Client: My target is a DUF4325 domain-containing protein from Leptospira, possibly one domain of it: MTFKIFDHIGKSGLDSDKAVRFINEVVVPNSITSEEKIVLDFFGIHNVNSSFVNALFLNLFVKFGSEIVSNRLKVINCRSNIADIVEAGIDYSFERSKELIAT

The starting minibinder is: FIRRLLRRAQRAVRRVAEAIRRTGTTATTATTRVERARQRLARAIERGDEDDIVDKAFDLMEEAELAVIALLGDDDDEPYDEFDFIDIINQ

Structure prediction before any mutation:
């Protein structure tokens, strides 16, 4: 299922609370019982900060678990100027989610 | 993970350098902020403080993002990327 981030967040991903709400209120209810890809569509997102990105992806890993995210997460339409932060946020959230499970 | 993070930060800085070259733009507030963030990351690396390295690397990528927007404009023609989780961890 494809989730258009712009429809919920607008052009600037700067607020970590909005990221958490997007995952918990939009993505989880529509994806938790599905086996489909979780497609996050970044079309229209012009800039992000680390707080938003890390909150978005850490919460995704926590709600679904690393196996589901590893197999089902896809990012589309991510502008190349924000791609490095988005990729780093996914990688970092994976590492942090492992620490939460290990303890 | 730290090595992958630093490679991503380096790529972000290269995007700023390319934007400067294409526009012929001299130093701006945004590019000054990128250089300060690079120096802070370099100091964190020298000290070997892994938590600080992570923090400063994300700061650098944020400043680089803003610098590219300032140099090339917010209605840019930059290509879109697509990626899966496996693409990220195999870098």
């Amino acid at each position: 299922m494809t989730f258009k981030i712009f429809d919920h967040i607008g052009k600037s991903g700067l607020d970590s609370d909005k990221a958490v709400r997007f995952i918990n209120e939009v993505v989880v209810p529509n994806s938790i019982t599905s086996e489909e890809k979780i497609v996050l569509d970044f079309f229209g997102i012009h800039n992000v900060n680390s707080s938003f990105v890390n909150a978005l992806f850490l919460n995704l890993f926590v709600k679904f678990g690393s196996e589901i995210v590893s197999n089902r997460l896809k990012v589309i339409n991510c502008r190349s100027n924000i791609a490095d932060i988005v990729e780093a946020g996914i990688d970092y959230s994976f590492e942090r989610s492992k620490e939460l499970i290990a303890t | 993970f730290i090595r992958r993070l630093l490679r991503r930060a380096q790529r972000a800085v290269r995007r700023v350098a390319e934007a400067i070259r294409r526009t012929g733009t001299t130093a701006t507030t945004a590019t000054t902020r990128v250089e300060r963030a690079r120096q802070r990351l370099a100091r964190a690396i020298e000290r070997g403080d892994e938590d600080d390295i992570v923090d400063k690397a994300f700061d650098l990528m944020e400043e680089a993002e803003l610098a590219v927007i300032a140099l090339l404009g917010d209605d840019d023609d930059e290509p879109y990327d697509e990626f899966d989780f496996i693409d990220i961890i195999n870098q």

How does it sit?

Consultant: Binder helices 1 and 3 lie against the target helix running from Ser80 to Glu95, with arginines meeting its acidic side chains. A long binder loop pairs backbones with the target around Val75 to Cys78, and helix 4 reaches target Ile90 and Phe94. All structures and shifts in binding here are predictions, not measurements.

Client: Each design changes the binder, starting from the running best. What do p.Met61Phe and p.Glu65Gln do?

Consultant: Computed binding goes up, making this the running best. In helix 3, Phe61 covers target Asp84, Ile85 and Ala88 as methionine does, perhaps more snugly. Gln65 keeps the hydrogen bond to target Val48's backbone, and its own backbone bonds to target Asn81. Either change could be responsible.

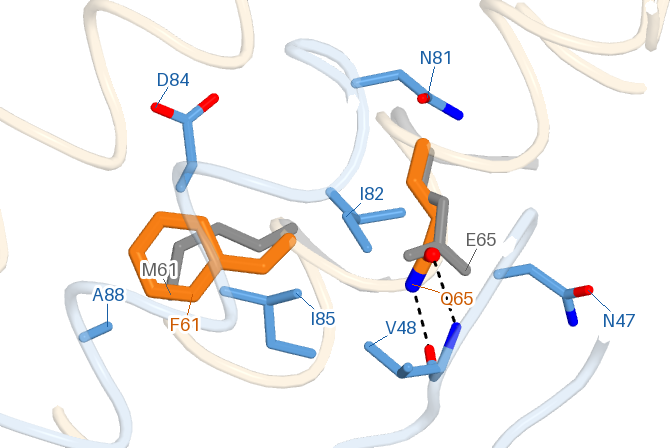
p.Met61Phe and p.Glu65Gln by target Val48, Asn81 and Ile85, with old side chains gray, new ones orange and target residues blue. Each close-up shows one of several predicted models, with close polar atoms joined by dashes; a bond that most other predictions lack is treated as absent in the text.

Client: And p.Phe61Arg with p.Pro79Thr?

Consultant: Computed binding goes down sharply. Arg61 touches the same target residues, but puts a charge against nonpolar Ile85 and Ala88, which may be costly. Thr79 adds hydrogen bonds to target Ser80, though the loop loses proline's rigidity.

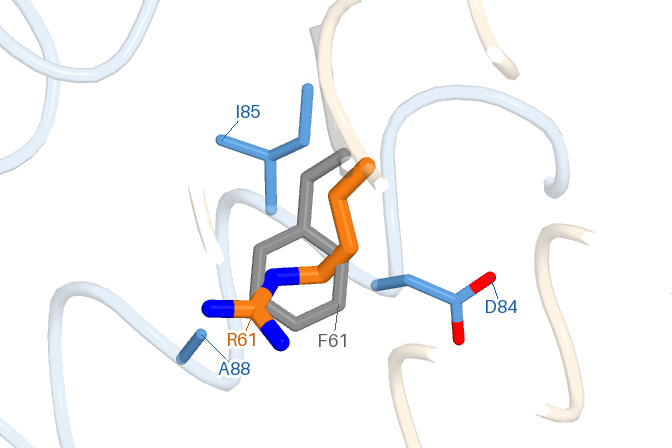
p.Phe61Arg beside target Asp84, Ile85 and Ala88.

Client: What about p.Phe61Trp and p.Glu62Asn?

Consultant: The pair sends computed binding far down. Trp61 keeps phenylalanine's partners but may be too bulky. Next door, the shorter Asn62 loses glutamate's hydrogen bonds to target Ser50 and only grazes the surface.

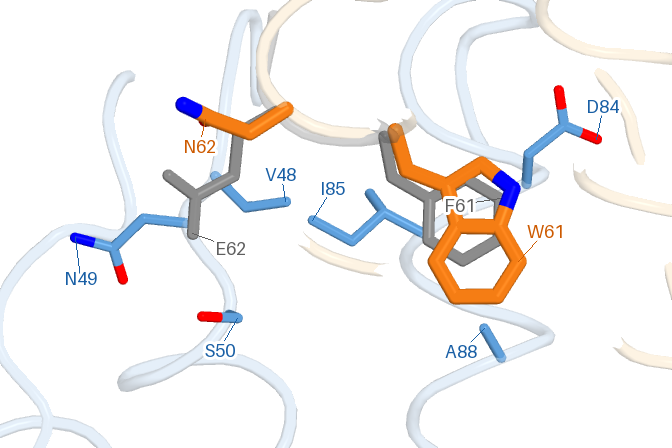
p.Phe61Trp and p.Glu62Asn near target Ser50, Ile85 and Ala88.

Client: How do p.Glu62Lys and p.Gln91Phe fare?

Consultant: Computed binding holds about level, so the running best stays. Lys62 also gives up the bonds to target Ser50, and Phe91, at the binder's end, drops a hydrogen bond to target Glu87. Apparently neither interaction is indispensable.

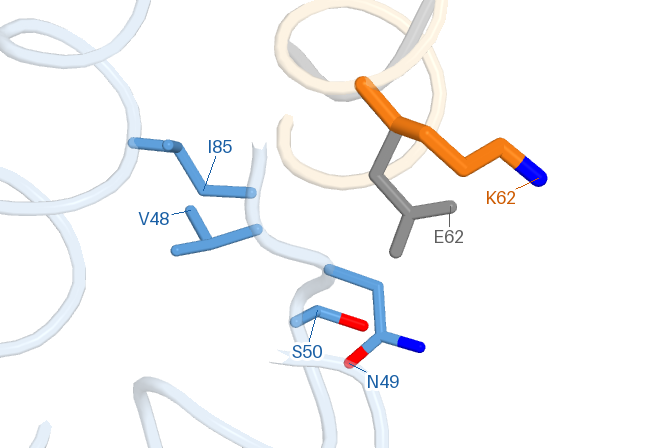
p.Glu62Lys near target Asn49, Ser50 and Ile85.

Client: Take p.Arg15Met with p.Phe61Leu.

Consultant: Computed binding goes down. In helix 1, Met15 cannot make arginine's salt bridge to target Asp84 or its hydrogen bond to target Ser80's backbone. The smaller Leu61 no longer reaches target Ala88. Both losses could matter.

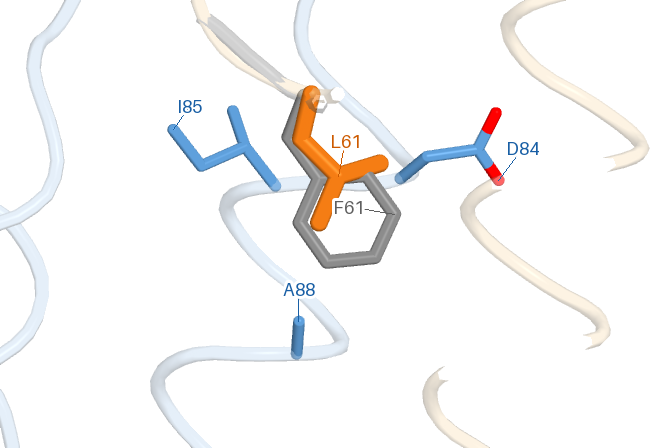
p.Phe61Leu against target Asp84, Ile85 and Ala88.

Client: What happens with p.Phe1Gln and p.Arg11His?

Consultant: There is little movement in computed binding, and neither is kept. Gln1 largely abandons phenylalanine's packing against target Asp91, Tyr92 and Glu95. His11 trades salt bridges with target Asp84 and Glu87 for a hydrogen bond and packing at Asp84. Binder Phe85 gains contacts, which may compensate.

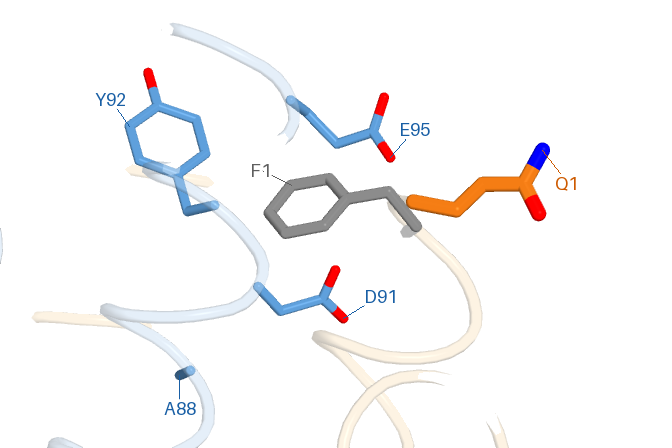
p.Phe1Gln near target Asp91, Tyr92 and Glu95.

Client: And p.Phe1Trp with p.Phe58Met?

Consultant: Down goes computed binding. Trp1 keeps the same neighbours, while Met58 in helix 3 loses target Asn54, Ile85 and Gly89. A flat ring probably fills the space over that glycine better than a flexible chain, although tryptophan may contribute to the drop.

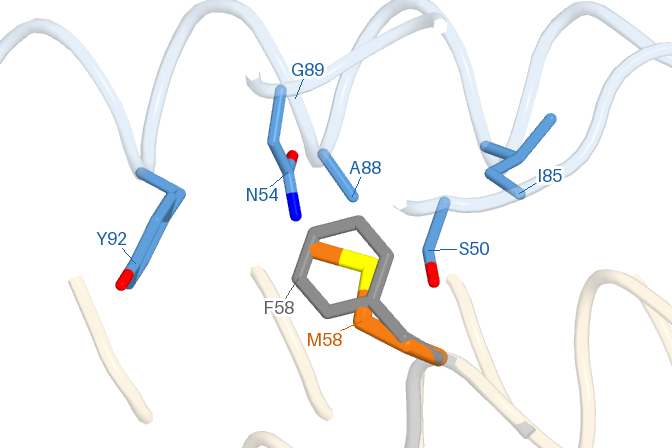
p.Phe58Met among target Asn54, Ile85, Gly89 and Tyr92.

Client: What of p.Asp74Leu and p.Gln91Arg?

Consultant: Computed binding is essentially unchanged, so both are left behind. In the loop, Leu74 still rests on target His46 but loses the hydrogen bond to it and the salt bridge to target Arg79. Arg91 gains a salt bridge with target Glu87, possibly balancing that.

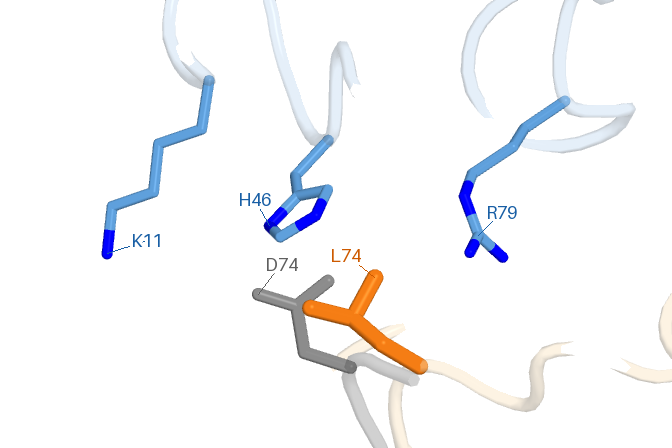
p.Asp74Leu near target Lys11, His46 and Arg79.

Client: Suppose p.Asp74Leu comes with p.Arg8Asn instead?

Consultant: Then computed binding goes down. Asn8 in helix 1 contacts target Asp84 but forfeits arginine's salt bridges to target Glu87 and Asp91. Leu74 again lacks aspartate's salt bridge. Its earlier neutral showing casts suspicion on Asn8, though Arg91 may have masked a cost there.

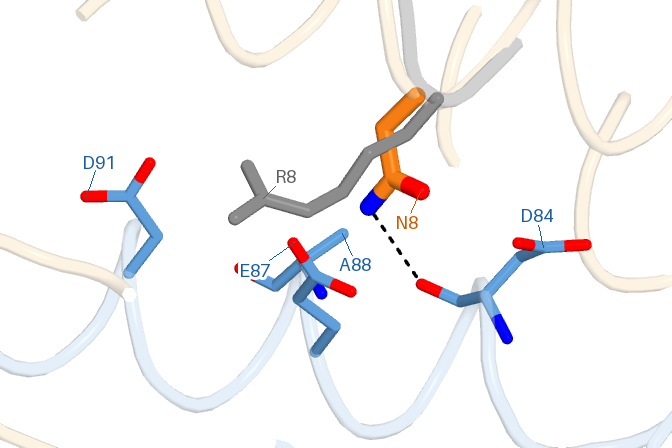
p.Arg8Asn facing target Asp84, Glu87 and Asp91.

Client: How about p.Phe1Lys and p.Asp84Trp?

Consultant: Computed binding stays roughly where it is, and neither carries forward. Lys1 merely brushes target Glu95, losing the ring's packing. Binder Trp84 spreads over target Lys37, Leu73 and Lys74, where aspartate makes little contact. The gain and loss may cancel.

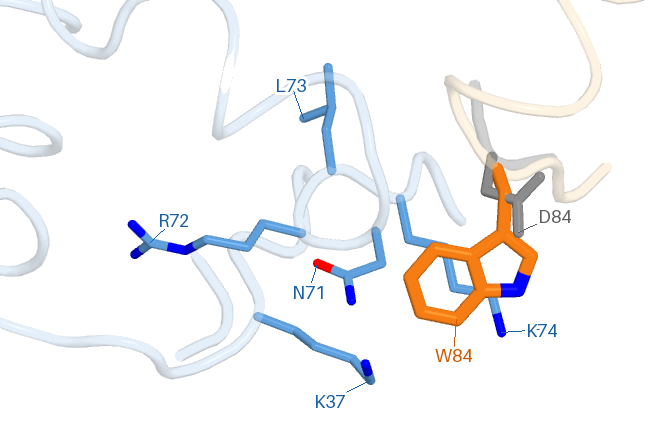
p.Asp84Trp beside target Lys37, Leu73 and Lys74.

Client: What do p.Phe1Met and p.Asp81Val give?

Consultant: Computed binding goes up, and both join the running best. Met1 preserves the packing on target Asp91, Tyr92 and Glu95. In the loop, Val81 loses backbone pairing with target Asn77 but keeps it with Cys78 and packs against that cysteine. Valine favors extended backbones, which may suit this stretch, but its share is not isolated.

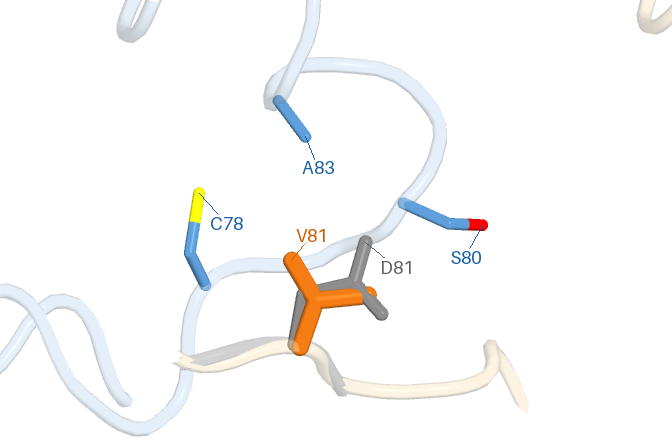
p.Asp81Val near target Cys78, Ser80 and Ala83.

Client: And p.Glu62Ala with p.Ile88Met?

Consultant: These take computed binding down. Ala62 cannot hydrogen bond to target Ser50. In helix 4, Met88 retains isoleucine's contacts with target Glu87, Ile90 and Asp91, while binder Phe83 slips off target Val86. Looser packing there might contribute.

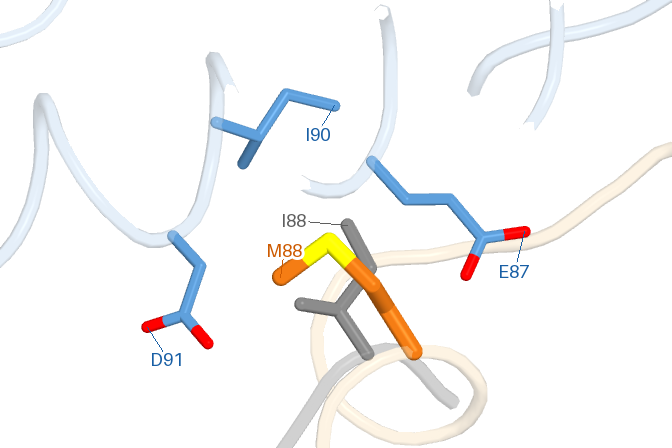
p.Ile88Met against target Glu87, Ile90 and Asp91.

Client: Where do p.Glu62Leu and p.Asp74Glu lead?

Consultant: Computed binding goes down a long way. Leu62 touches target Ser50 without hydrogen bonding. Glu74 keeps its charge yet holds no lasting contact, losing target Lys11, His46 and Arg79. Helix 1 contacts also rearrange, suggesting a wider disturbance.

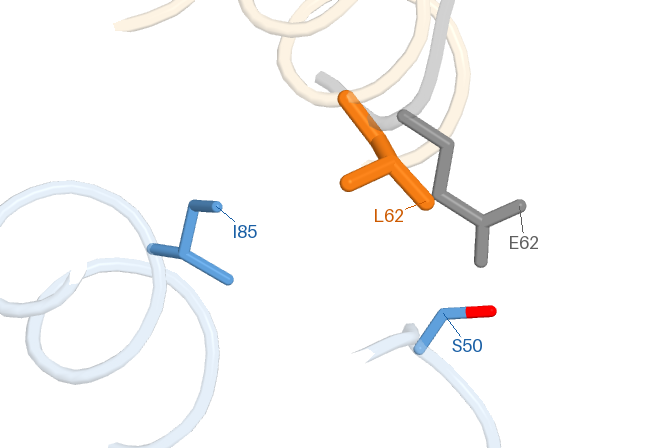
p.Glu62Leu near target Ser50 and Ile85, with the old binder overlaid on the new pose.

Client: What about p.Arg8Glu and p.Ala12Gln?

Consultant: Computed binding goes steeply down. Glu8 replaces salt bridges with a negative charge close to target Asp84 and Glu87, so repulsion is a likely cause. Gln12 adds a hydrogen bond to target Asp84, but its bulk may also crowd the helices.

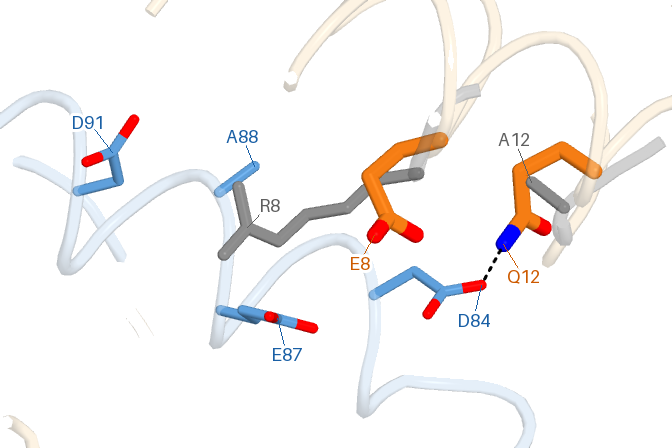
p.Arg8Glu and p.Ala12Gln facing target Asp84, Glu87 and Asp91.

Client: Take p.Phe58Gln with p.Ile69Tyr.

Consultant: Computed binding goes down heavily. Gln58 hydrogen bonds to target Asn54 but leaves target Ile85, Ala88, Gly89 and Tyr92. Further along helix 3, Tyr69 loses even isoleucine's light contact. As with Met58, lost ring packing is a plausible explanation.

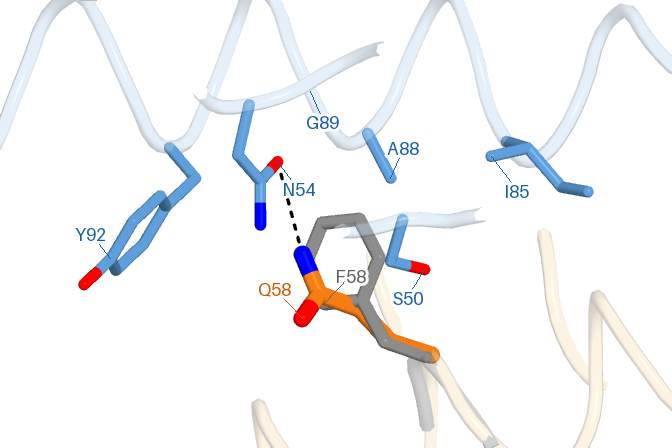
p.Phe58Gln among target Asn54, Ala88, Gly89 and Tyr92.

Client: How do p.Met1Tyr and p.Glu62Ser fare?

Consultant: By a wide margin, computed binding goes down. Tyr1 retains methionine's partners, while the short Ser62 loses target Asn49 and Ser50. Since Lys62 is tolerated without those contacts, their loss does not fully explain this.

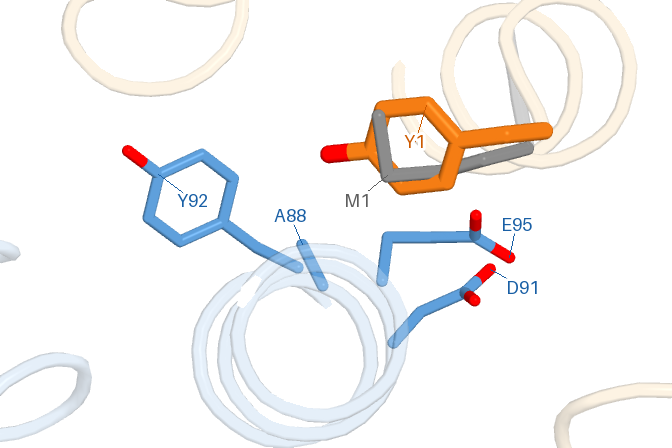
p.Met1Tyr beside target Asp91, Tyr92 and Glu95.

Client: And p.Leu5Met with p.Glu78Leu?

Consultant: Computed binding goes up, and this becomes the running best. In helix 1, Met5 packs against target Ala88 and Tyr92, where leucine only skims Ala88. In the loop, Leu78 keeps target Asn81 and lets go of Arg79. Extra nonpolar contact or shedding a charge near an acidic helix could explain the gain.

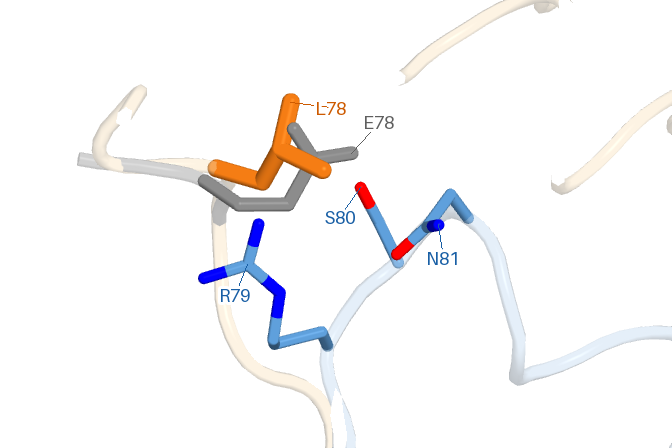
p.Glu78Leu near target Arg79, Ser80 and Asn81.

Client: What happens with p.Asp76Glu and p.Phe83Tyr?

Consultant: Here computed binding goes down. Glu76 gains a backbone hydrogen bond to target Arg79. Tyr83 keeps backbone pairing with target Val75 but loses packing on target Cys78, Val86 and Ile90. Its hydroxyl probably suits this nonpolar pocket poorly.

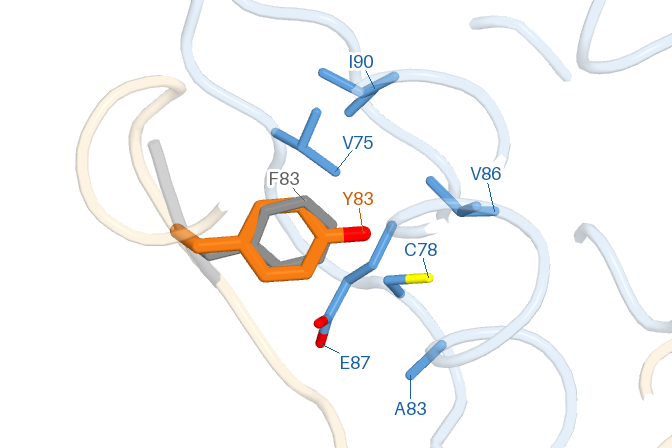
p.Phe83Tyr among target Val75, Cys78, Val86 and Ile90.

Client: What of p.Met1Phe and p.Leu66Phe?

Consultant: With these, computed binding goes down. Phe1 keeps methionine's partners, and Phe66 in helix 3 touches target Asn47 as leucine does. Binder Met5 loses target Tyr92, perhaps crowded by Phe1, but the contacts leave the cause uncertain.

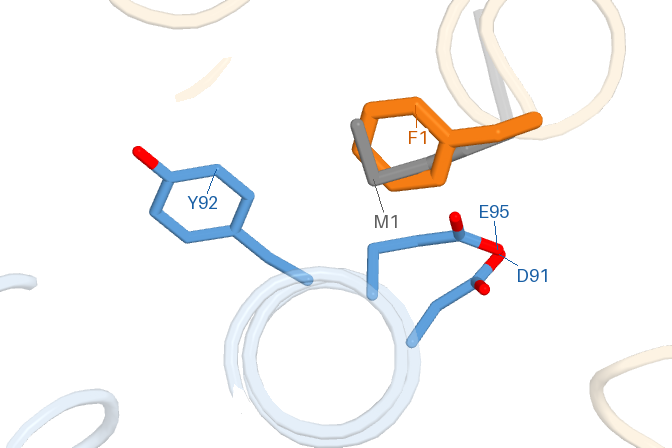
p.Met1Phe beside target Asp91, Tyr92 and Glu95.

Client: Which design is best overall?

Consultant: The one carrying p.Phe1Met, p.Leu5Met, p.Met61Phe, p.Glu65Gln, p.Glu78Leu and p.Asp81Val. Its computed binding is far above the start's, with a confidently predicted interface.

Its sequence is: MIRRMLRRAQRAVRRVAEAIRRTGTTATTATTRVERARQRLARAIERGDEDDIVDKAFDLFEEAQLAVIALLGDDDDLPYVEFDFIDIINQ

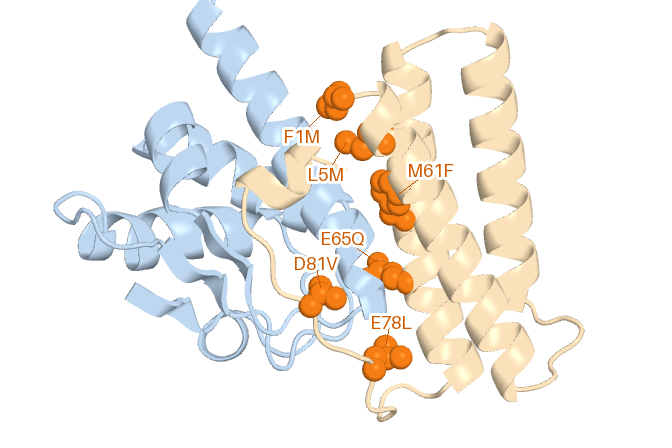
The final complex, with the target pale blue, the binder pale orange and side chains that differ from the start as orange spheres.

Client: So what does this target want from a binder?

Consultant: The predictions favor nonpolar packing bordered by positive charge, though paired changes make individual assignments tentative. Binder Phe58 and Phe61 cover the target patch around Ile85 and Ala88, and Phe83 fills the pocket by target Val86 and Ile90. Binder Arg8 and Arg15 meet target Asp84, Glu87 and Asp91.

Around that core, they favor methionines at binder positions 1 and 5 near target Tyr92, Gln65 by target Val48, and Leu78 and Val81 in the loop that pairs with the target's backbone. Glutamate is the safest choice at binder position 62, with lysine apparently tolerated, and Asp74 is worth keeping.

They disfavor negative charge at binder position 8, losing the ring at 58, arginine, tryptophan or leucine at 61, and a hydroxyl on the ring at 83.